The target is a tetratricopeptide repeat protein.

Target sequence: MITEEKKRVLELFAEGRKLYKLMKFAEASERFAAALAIDPSDGPAKVYLDRCDTYVIDPPDEDWDGVFVMKHK

Starting nanobody, numbered sequentially along the chain: EVQLVESGGGLVQPGGSLTLSCAASGSTSRIFKMAWYRQAPGKKRELVAGIYLSVVTKYMDSVKGRFTISRDNAKNSVYLQMNSLRAEDTAVYYCAALPGSGGGKLYWGQGTLVTVSS

In silico complex, binder last:
């Protein structure tokens, strides 16, 4: 049984992933944070929020293939 | 157009505490994220703590349990309580704000120096 909260988390995550692939990292982070506001334990949203935070200040190159690279560890 | 003004930096001994403050002014009605970043010499700026939608908080691993971010929406201000400070926390600390949907421009303060030394 899928709750209304679970449906909304899934929708926000899907929207965030679309924006992320378009390199719209600030807009993507808003969706992932909204998912975490509903479900603070959502692992995938945490991972993508972290990636968005990195990319907002240090964006990938124009030929980026969508694979996250940790540049500072 | 958002202006950010930090305060509270200074010299402190290891194990000490500081509270950083940041006040936002200008077009502040839709600030989605407020955060503290820091930059040590020769390093890129890194996220220390963020508060998103005024309710979701996030911390870098090395400061969890020692630092607390909080936000006062009425004053459009964000705070960073720093406890149990260590030498590796020495950096220039920057306040940042990200308005909601509207192009994703990140606004920065001038920075405030925190030095942790005996």
């Amino acid at each position: 049984m899928i709750t209304e909260e679970k449906k909304r988390v899934l929708e926000l995550f899907a929207e965030g992933r679309k924006l992320y692939k378009l390199m719209k990292f600030a807009e993507a982070s808003e969706r992932f944070a909204a998912a975490l506001a509903i479900d603070p334990s959502d692992g995938p949203a945490k991972v993508y929020l972290d990636r968005c935070d990195t990319y907002v200040i240090d964006p990938p190159d124009e030929d980026w293939d969508g694979v996250f690279v940790m540049k500072h560890k | 157009e958002v202006q950010l003004v930090e305060s509270g930096g200074g010299l402190v001994q290891p194990g000490g505490s500081l509270t950083l403050s940041c006040a936002a002014s200008g077009s502040t009605s839709r600030i989605f994220k407020m955060a503290w970043y820091r930059q040590a010499p020769g390093k890129k700026r890194e996220l220390v703590a963020g508060i998103y939608l005024s309710v979701v908080t996030k911390y870098m691993d090395s400061v969890k349990g020692r630092f607390t971010i909080s936000r006062d929406n009425a004053k459009n201000s964000v705070y960073l309580q720093m406890n149990s400070l260590r030498a590796e926390d020495t950096a220039v600390y920057y306040c940042a704000a990200l308005p909601g949907s509207g192009g994703g421009k990140l606004y920065w303060g001038q920075g405030t120096l925190v030095t942790v030394s005996s």

All structures and outcomes here are computed predictions, and none has been tested by experiment.

The binder's Tyr52, in CDR2, lies against target Ala33, Leu49 and Asp53 and hydrogen-bonds to that aspartate, while its Val56 touches target Leu36 and Ala37. With valine in place of Tyr52 and isoleucine in place of Val56, would the binder hold on more firmly?

Prediction: No, far less firmly, and the starting design remains the running best. No reliable bound arrangement emerges. Valine lacks tyrosine's reach and hydroxyl, a plausible cause, though the bulkier isoleucine may contribute.

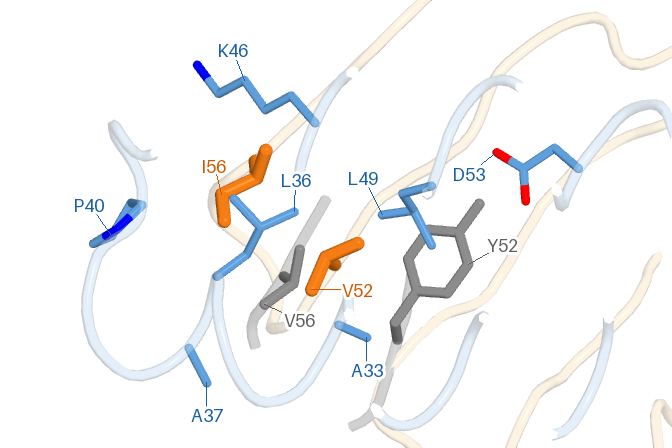
Valine in place of Tyr52 and isoleucine in place of Val56 near target Ala33, Leu36, Ala37, Leu49 and Asp53, with old side chains gray, new ones orange and target residues blue. In every panel, a dashed line is a polar contact in that particular model; the text follows the consensus of the predictions, so the two can differ.

In CDR3, the binder's Gly104 only grazes target Ala26. What is the expected affinity change with asparagine in place of Gly104?

Prediction: An increase, and this design becomes the running best. Asn104 hydrogen-bonds to the backbone of target Met23, Phe25 and Ala26 and rests against Phe25. Its amide probably anchors CDR3 where a target loop enters a helix. Elsewhere, binder Leu98 gains contact with target Val56, binder Leu106 reaches target Ile57, and binder Phe32 trades target Ala33 for Ala26.

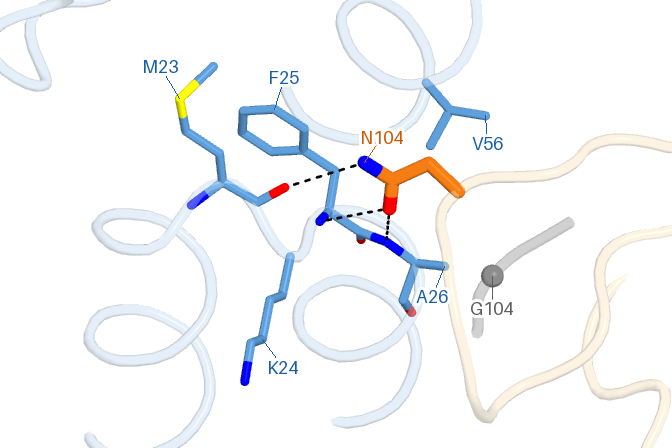
Asparagine in place of Gly104, beside target Met23, Lys24, Phe25 and Ala26.

The binder's Lys33, in CDR1, forms a salt bridge with target Asp53, and its Asn104 bonds to the target backbone. Is a design with histidine in place of Lys33 and tryptophan in place of Asn104 an improvement or a regression in binding?

Prediction: A large regression, with no dependable placement on the target. Histidine is shorter than lysine and mostly uncharged, and tryptophan cannot mimic a small amide, so both polar attachments may be lost.

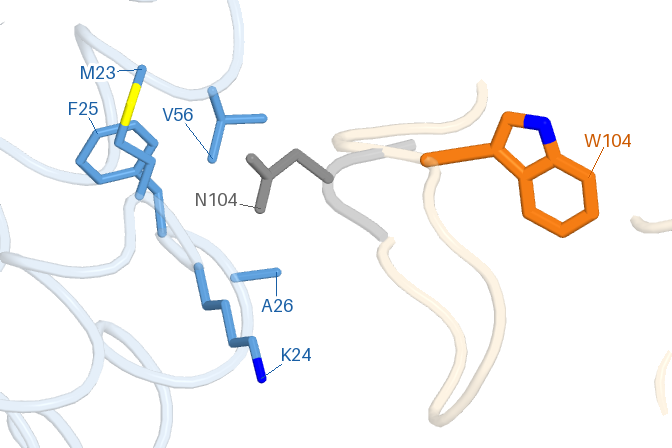
Tryptophan in place of Asn104, laid onto the earlier design's pose near target Met23, Phe25 and Ala26.

Next to the Lys33 salt bridge, the binder's Phe32 covers target Ala26, Ser29 and Glu30. How would lysine in place of Phe32 and tyrosine in place of Lys33 affect the bound state?

Prediction: It is strongly destabilised, and the complex cannot be modelled with confidence. Moving the positive charge one position along probably leaves target Asp53 short of a partner while also removing a nonpolar cover from the helix.

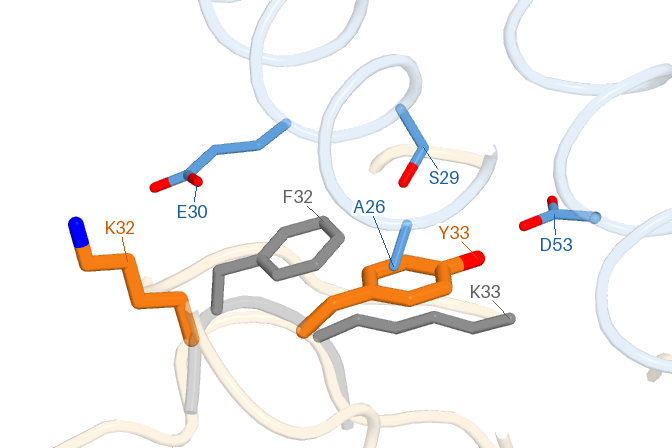
Lysine in place of Phe32 and tyrosine in place of Lys33, overlaid on the earlier pose with target Ala26, Ser29, Glu30 and Asp53.

The binder's Ser101, in CDR3, brushes target Glu27, while its Asn104 holds the backbone around target Phe25. Would you expect valine in place of Ser101 and glutamine in place of Asn104 to help the binder engage?

Prediction: No, they should hinder engagement. Val101 makes a backbone hydrogen bond to target Glu30, and binder Lys44 pairs with target Asp58, but Gln104 finds no lasting contact and the packing that arrived with Asn104 disappears. Glutamine's extra carbon may carry the amide past its backbone partners.

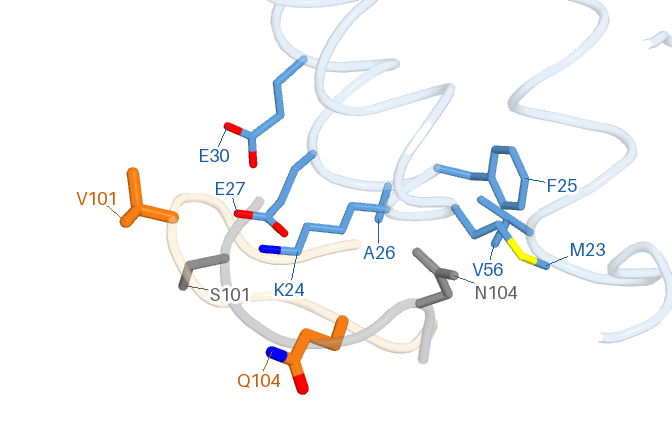
Valine in place of Ser101 and glutamine in place of Asn104, with target Met23, Phe25, Ala26, Glu27 and Glu30.

In CDR2, the binder's Leu53 sits on target Ala33 and Ala34, and its Val56 on target Leu36 and Ala37. Is a design with valine in place of Leu53 and lysine in place of Val56 predicted to be the better binder?

Prediction: No, it is predicted far worse, and no convincing complex forms. Valine may be too short to reach the alanines, and lysine brings a charge to a nonpolar patch. Either could be responsible.

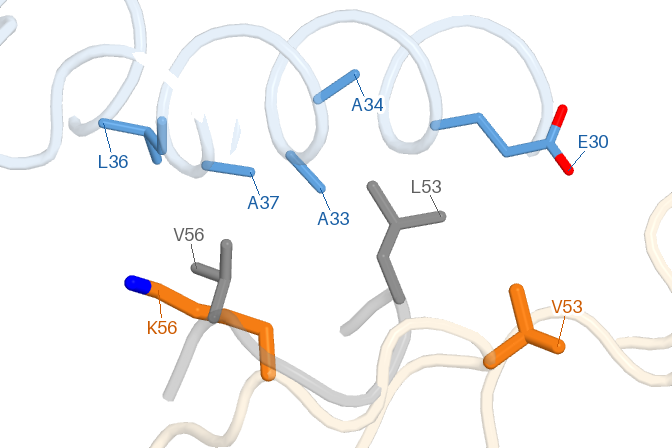
Valine in place of Leu53 and lysine in place of Val56, near target Ala33, Ala34, Leu36 and Ala37.

The binder's Phe32 lies over target Ala26, Ser29 and Glu30, and its Lys58, in CDR2, forms salt bridges with target Asp50 and Asp53. With leucine in place of Phe32 and proline in place of Lys58, would the binder grip more firmly?

Prediction: No, much less firmly, and its position on the target becomes uncertain. Proline cannot pair with the aspartates and may distort the backbone, although this design alone cannot separate its effect from leucine's.

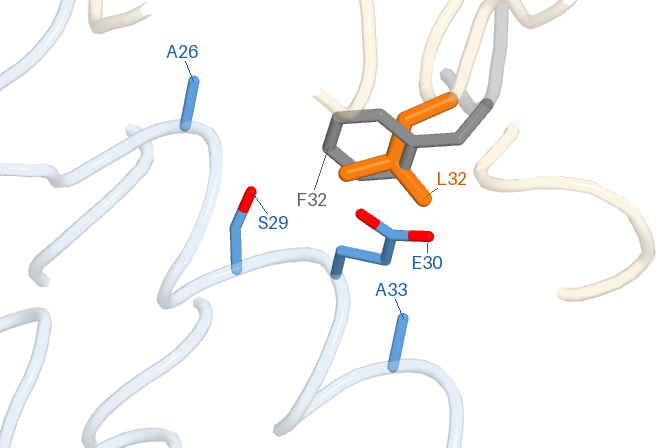
Leucine in place of Phe32, beside target Ala26, Ser29, Glu30 and Ala33.

The binder's Leu53 meets target Ala33 and Ala34, while its Leu106, in CDR3, meets target Val56 and Ile57. What affinity change is expected from arginine in place of Leu53 and isoleucine in place of Leu106?

Prediction: A large decrease. The binder shifts, Arg53 has no stable partner, and Ile106 keeps only target Val56. Binder Phe32 loses its contacts, and new ones from binder Lys33 and Lys44 do not compensate. A long, charged arginine probably suits the alanine patch poorly, though isoleucine may share the blame.

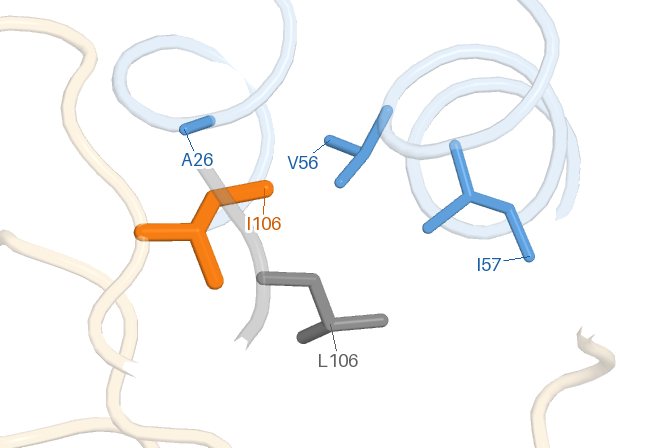
Isoleucine in place of Leu106, with target Ala26, Val56 and Ile57.

The binder's Tyr52 and Lys58 both bond to target Asp53, with the tyrosine also touching target Ala33 and Leu49 and the lysine reaching target Asp50. Do isoleucine in place of Tyr52 and serine in place of Lys58 bring an improvement or a regression over the running best?

Prediction: A severe regression, leaving no trustworthy bound structure. Isoleucine has no hydroxyl and serine is short and neutral, so the polar network around the aspartates is probably lost.

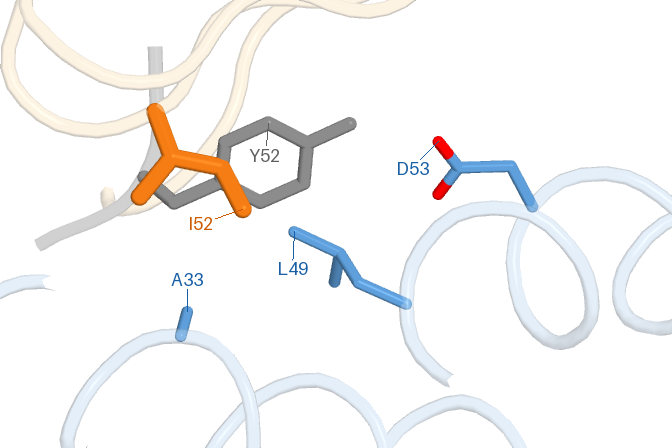
Isoleucine in place of Tyr52, near target Ala33, Leu49 and Asp53.

The binder's Val56 nestles against target Leu36 and Ala37. How would you characterise the impact of tryptophan in place of Val56 on the bound state?

Prediction: The bound state is greatly destabilised, and the binder has no clear placement. Here a single substitution is responsible. Being hydrophobic is evidently insufficient: the site seems to need a compact side chain, consistent with the poor showing of the designs carrying isoleucine or lysine there.

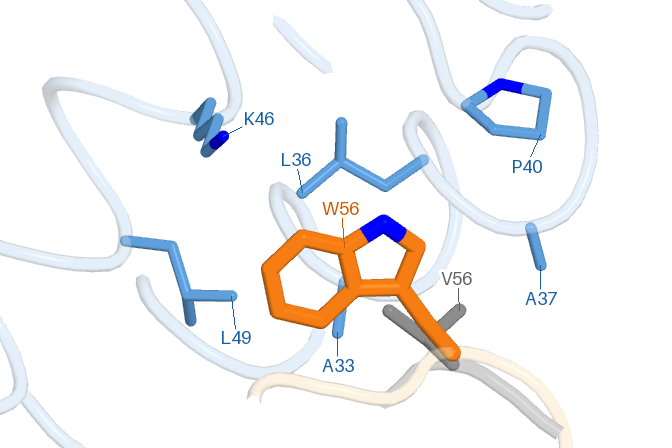
Tryptophan in place of the binder's Val56, among target Leu36, Ala37, Pro40, Lys46 and Leu49.

The binder's Phe32 contacts target Ala26, Ser29 and Glu30, and its Gly100, in CDR3, skims target Glu27 and Glu30. Would you expect leucine in place of Phe32 and alanine in place of Gly100 to help engagement?

Prediction: Yes, they should help, and both join Asn104 in the running best. Leu32 keeps target Ser29 and Glu30, while Ala100 only lightly touches target Ala26, Glu27 and Glu30. These contacts do not explain the gain; alanine may stiffen the loop. Since leucine is tolerated here, proline looks the likelier culprit in their earlier pairing.

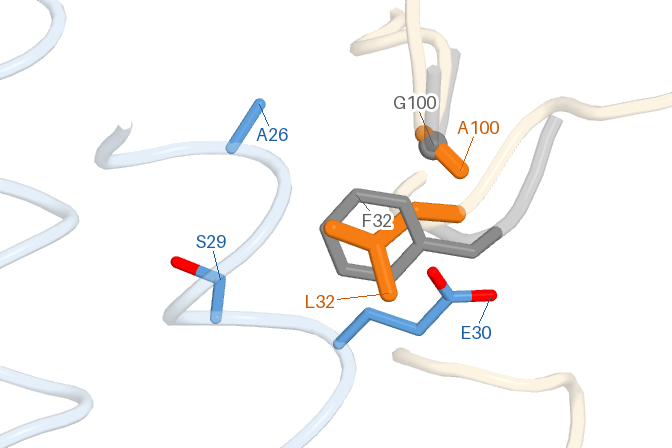
Leucine in place of Phe32 and alanine in place of Gly100, beside target Ala26, Ser29 and Glu30.

The binder's Lys33 still pairs with target Asp53, and its Ala100 hovers by target Ala26, Glu27 and Glu30. Do leucine in place of Lys33 and serine in place of Ala100 make a better predicted binder?

Prediction: No, a worse one. Leu33 makes no persistent contact, whereas Ser100 grazes the same residues as alanine. The missing salt bridge is the likeliest cause, though it is not tested alone.

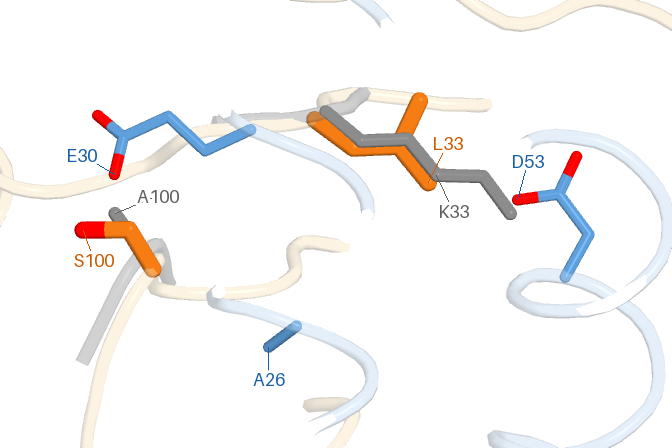
Leucine in place of Lys33 and serine in place of Ala100, with target Ala26, Glu30 and Asp53.

The binder's Leu32 touches target Ser29 and Glu30, and its Tyr52 lies on target Ala33, Leu49 and Asp53, hydrogen-bonding to the last. With arginine in place of Leu32 and phenylalanine in place of Tyr52, would the binder hold more firmly?

Prediction: No, far less firmly, and no credible binding mode appears. Phenylalanine keeps the ring but loses the bonding hydroxyl, while arginine, like lysine before it, puts a charge at position 32. Either or both may matter.

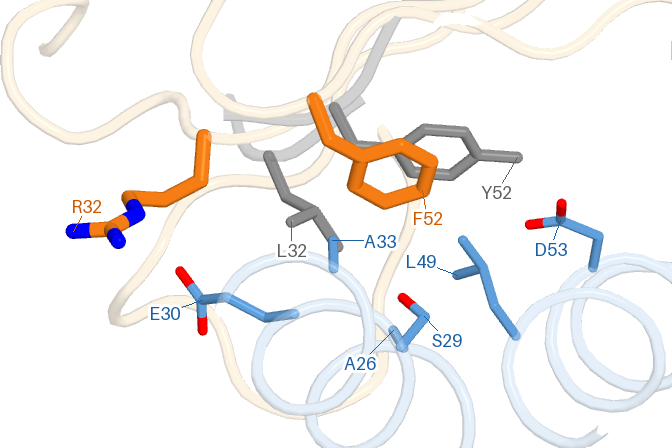
Arginine in place of Leu32 and phenylalanine in place of Tyr52, near target Ser29, Glu30, Ala33, Leu49 and Asp53.

The binder's Asn104 bonds to the backbone of target Met23, Phe25 and Ala26, while its neighbour Lys105 has no regular target partner. What is the expected affinity change with glutamate in place of Asn104 and proline in place of Lys105?

Prediction: A steep decrease, with the complex left unresolved. Glutamate's charged side chain cannot donate hydrogen bonds as asparagine does, and proline may bend CDR3 out of shape.

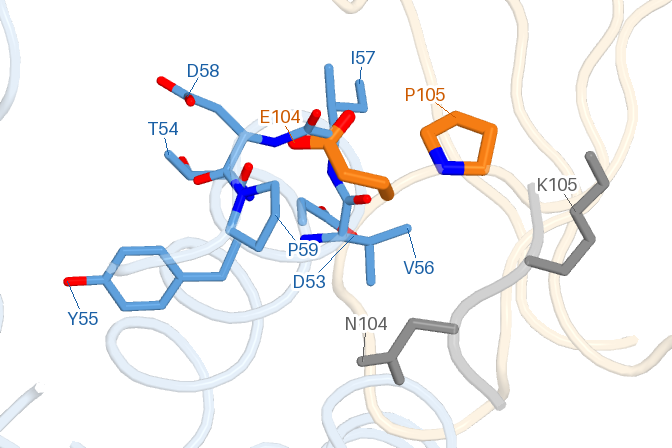
Glutamate in place of Asn104 and proline in place of Lys105, laid onto the earlier pose with target Asp53 through Pro59.

The binder's Leu32 rests on target Ser29 and Glu30, and its Ser54, in CDR2, makes no consistent contact. In terms of binding, are phenylalanine in place of Leu32 and glycine in place of Ser54 an improvement or a regression?

Prediction: An improvement, giving a new running best. Phe32 regains target Ala26, and binder Ala100 now settles against target Glu30. Gly54 has no steady contact either. The broader ring may cover the helix better, or glycine may ease the CDR2 turn; the credit cannot be divided.

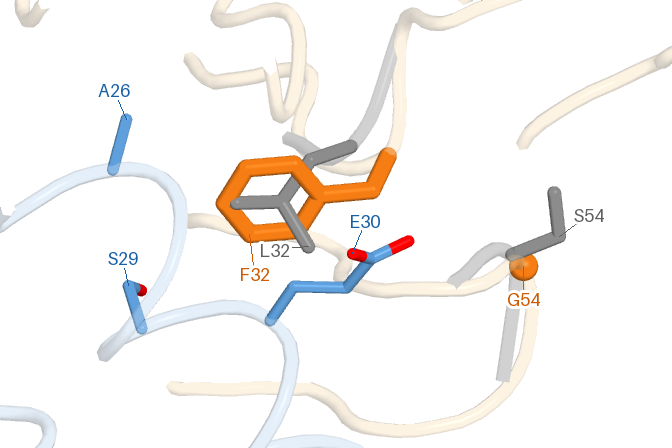
Phenylalanine in place of Leu32 and glycine in place of Ser54, with target Ala26, Ser29 and Glu30.

The binder's Tyr52 touches target Ala33 and Leu49 and bonds to target Asp53, while its Leu53 covers target Ala33 and Ala34. What would methionine in place of Tyr52 and isoleucine in place of Leu53 do to the bound state?

Prediction: It is heavily destabilised, with no well-defined arrangement, so the running best stands. Methionine offers neither ring nor hydroxyl, and isoleucine, branching nearer the backbone, may fit the alanines less well.

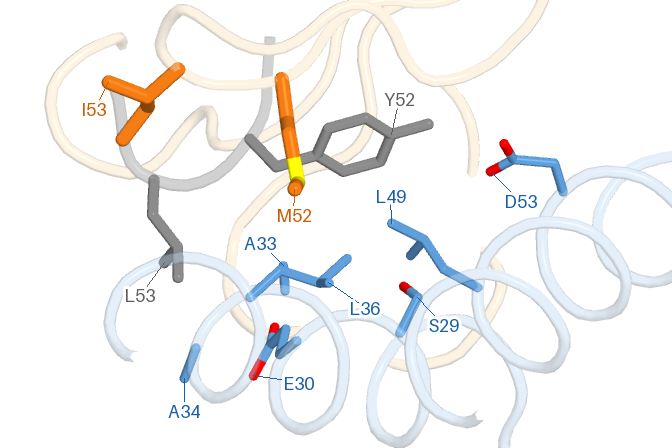
Methionine in place of Tyr52 and isoleucine in place of Leu53, near target Ala33, Ala34, Leu49 and Asp53.

The best design overall has glycine in place of Ser54, alanine in place of Gly100 and asparagine in place of Gly104. It is predicted to bind far better than the start, with a confidently modelled interface.

Its sequence: EVQLVESGGGLVQPGGSLTLSCAASGSTSRIFKMAWYRQAPGKKRELVAGIYLGVVTKYMDSVKGRFTISRDNAKNSVYLQMNSLRAEDTAVYYCAALPASGGNKLYWGQGTLVTVSS

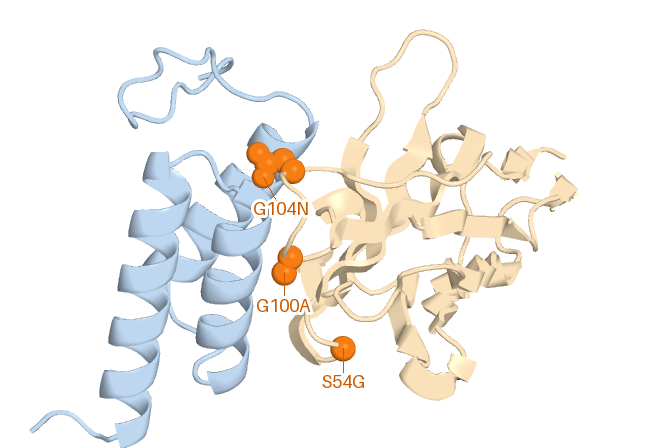
The whole final complex, with the target pale blue, the binder pale orange and side chains that differ from the start as orange spheres.

The predictions favor a binder that meets target Asp50 and Asp53 with positive charge and a hydroxyl, supplied by its Lys33, Lys58 and Tyr52. Along the target helix from Ala26 to Ala37, they favor fitted nonpolar side chains: phenylalanine or leucine at binder position 32, leucine at 53 and a compact valine at 56. Target Val56 and Ile57 take hydrophobic cover from binder Leu98 and Leu106 and the framework's Tyr37 and Trp108. At binder position 104, asparagine's short amide bonds to the target backbone, the only gain traced to a single substitution. Alanine at 100 and glycine at 54 accompany gains, but only in pairs.

The predictions argue against bulk at binder position 56. Less certainly, because those substitutions come paired, they also discourage giving up either lysine or Tyr52, placing charge at 32, 53 or 56, and lengthening the side chain at 104.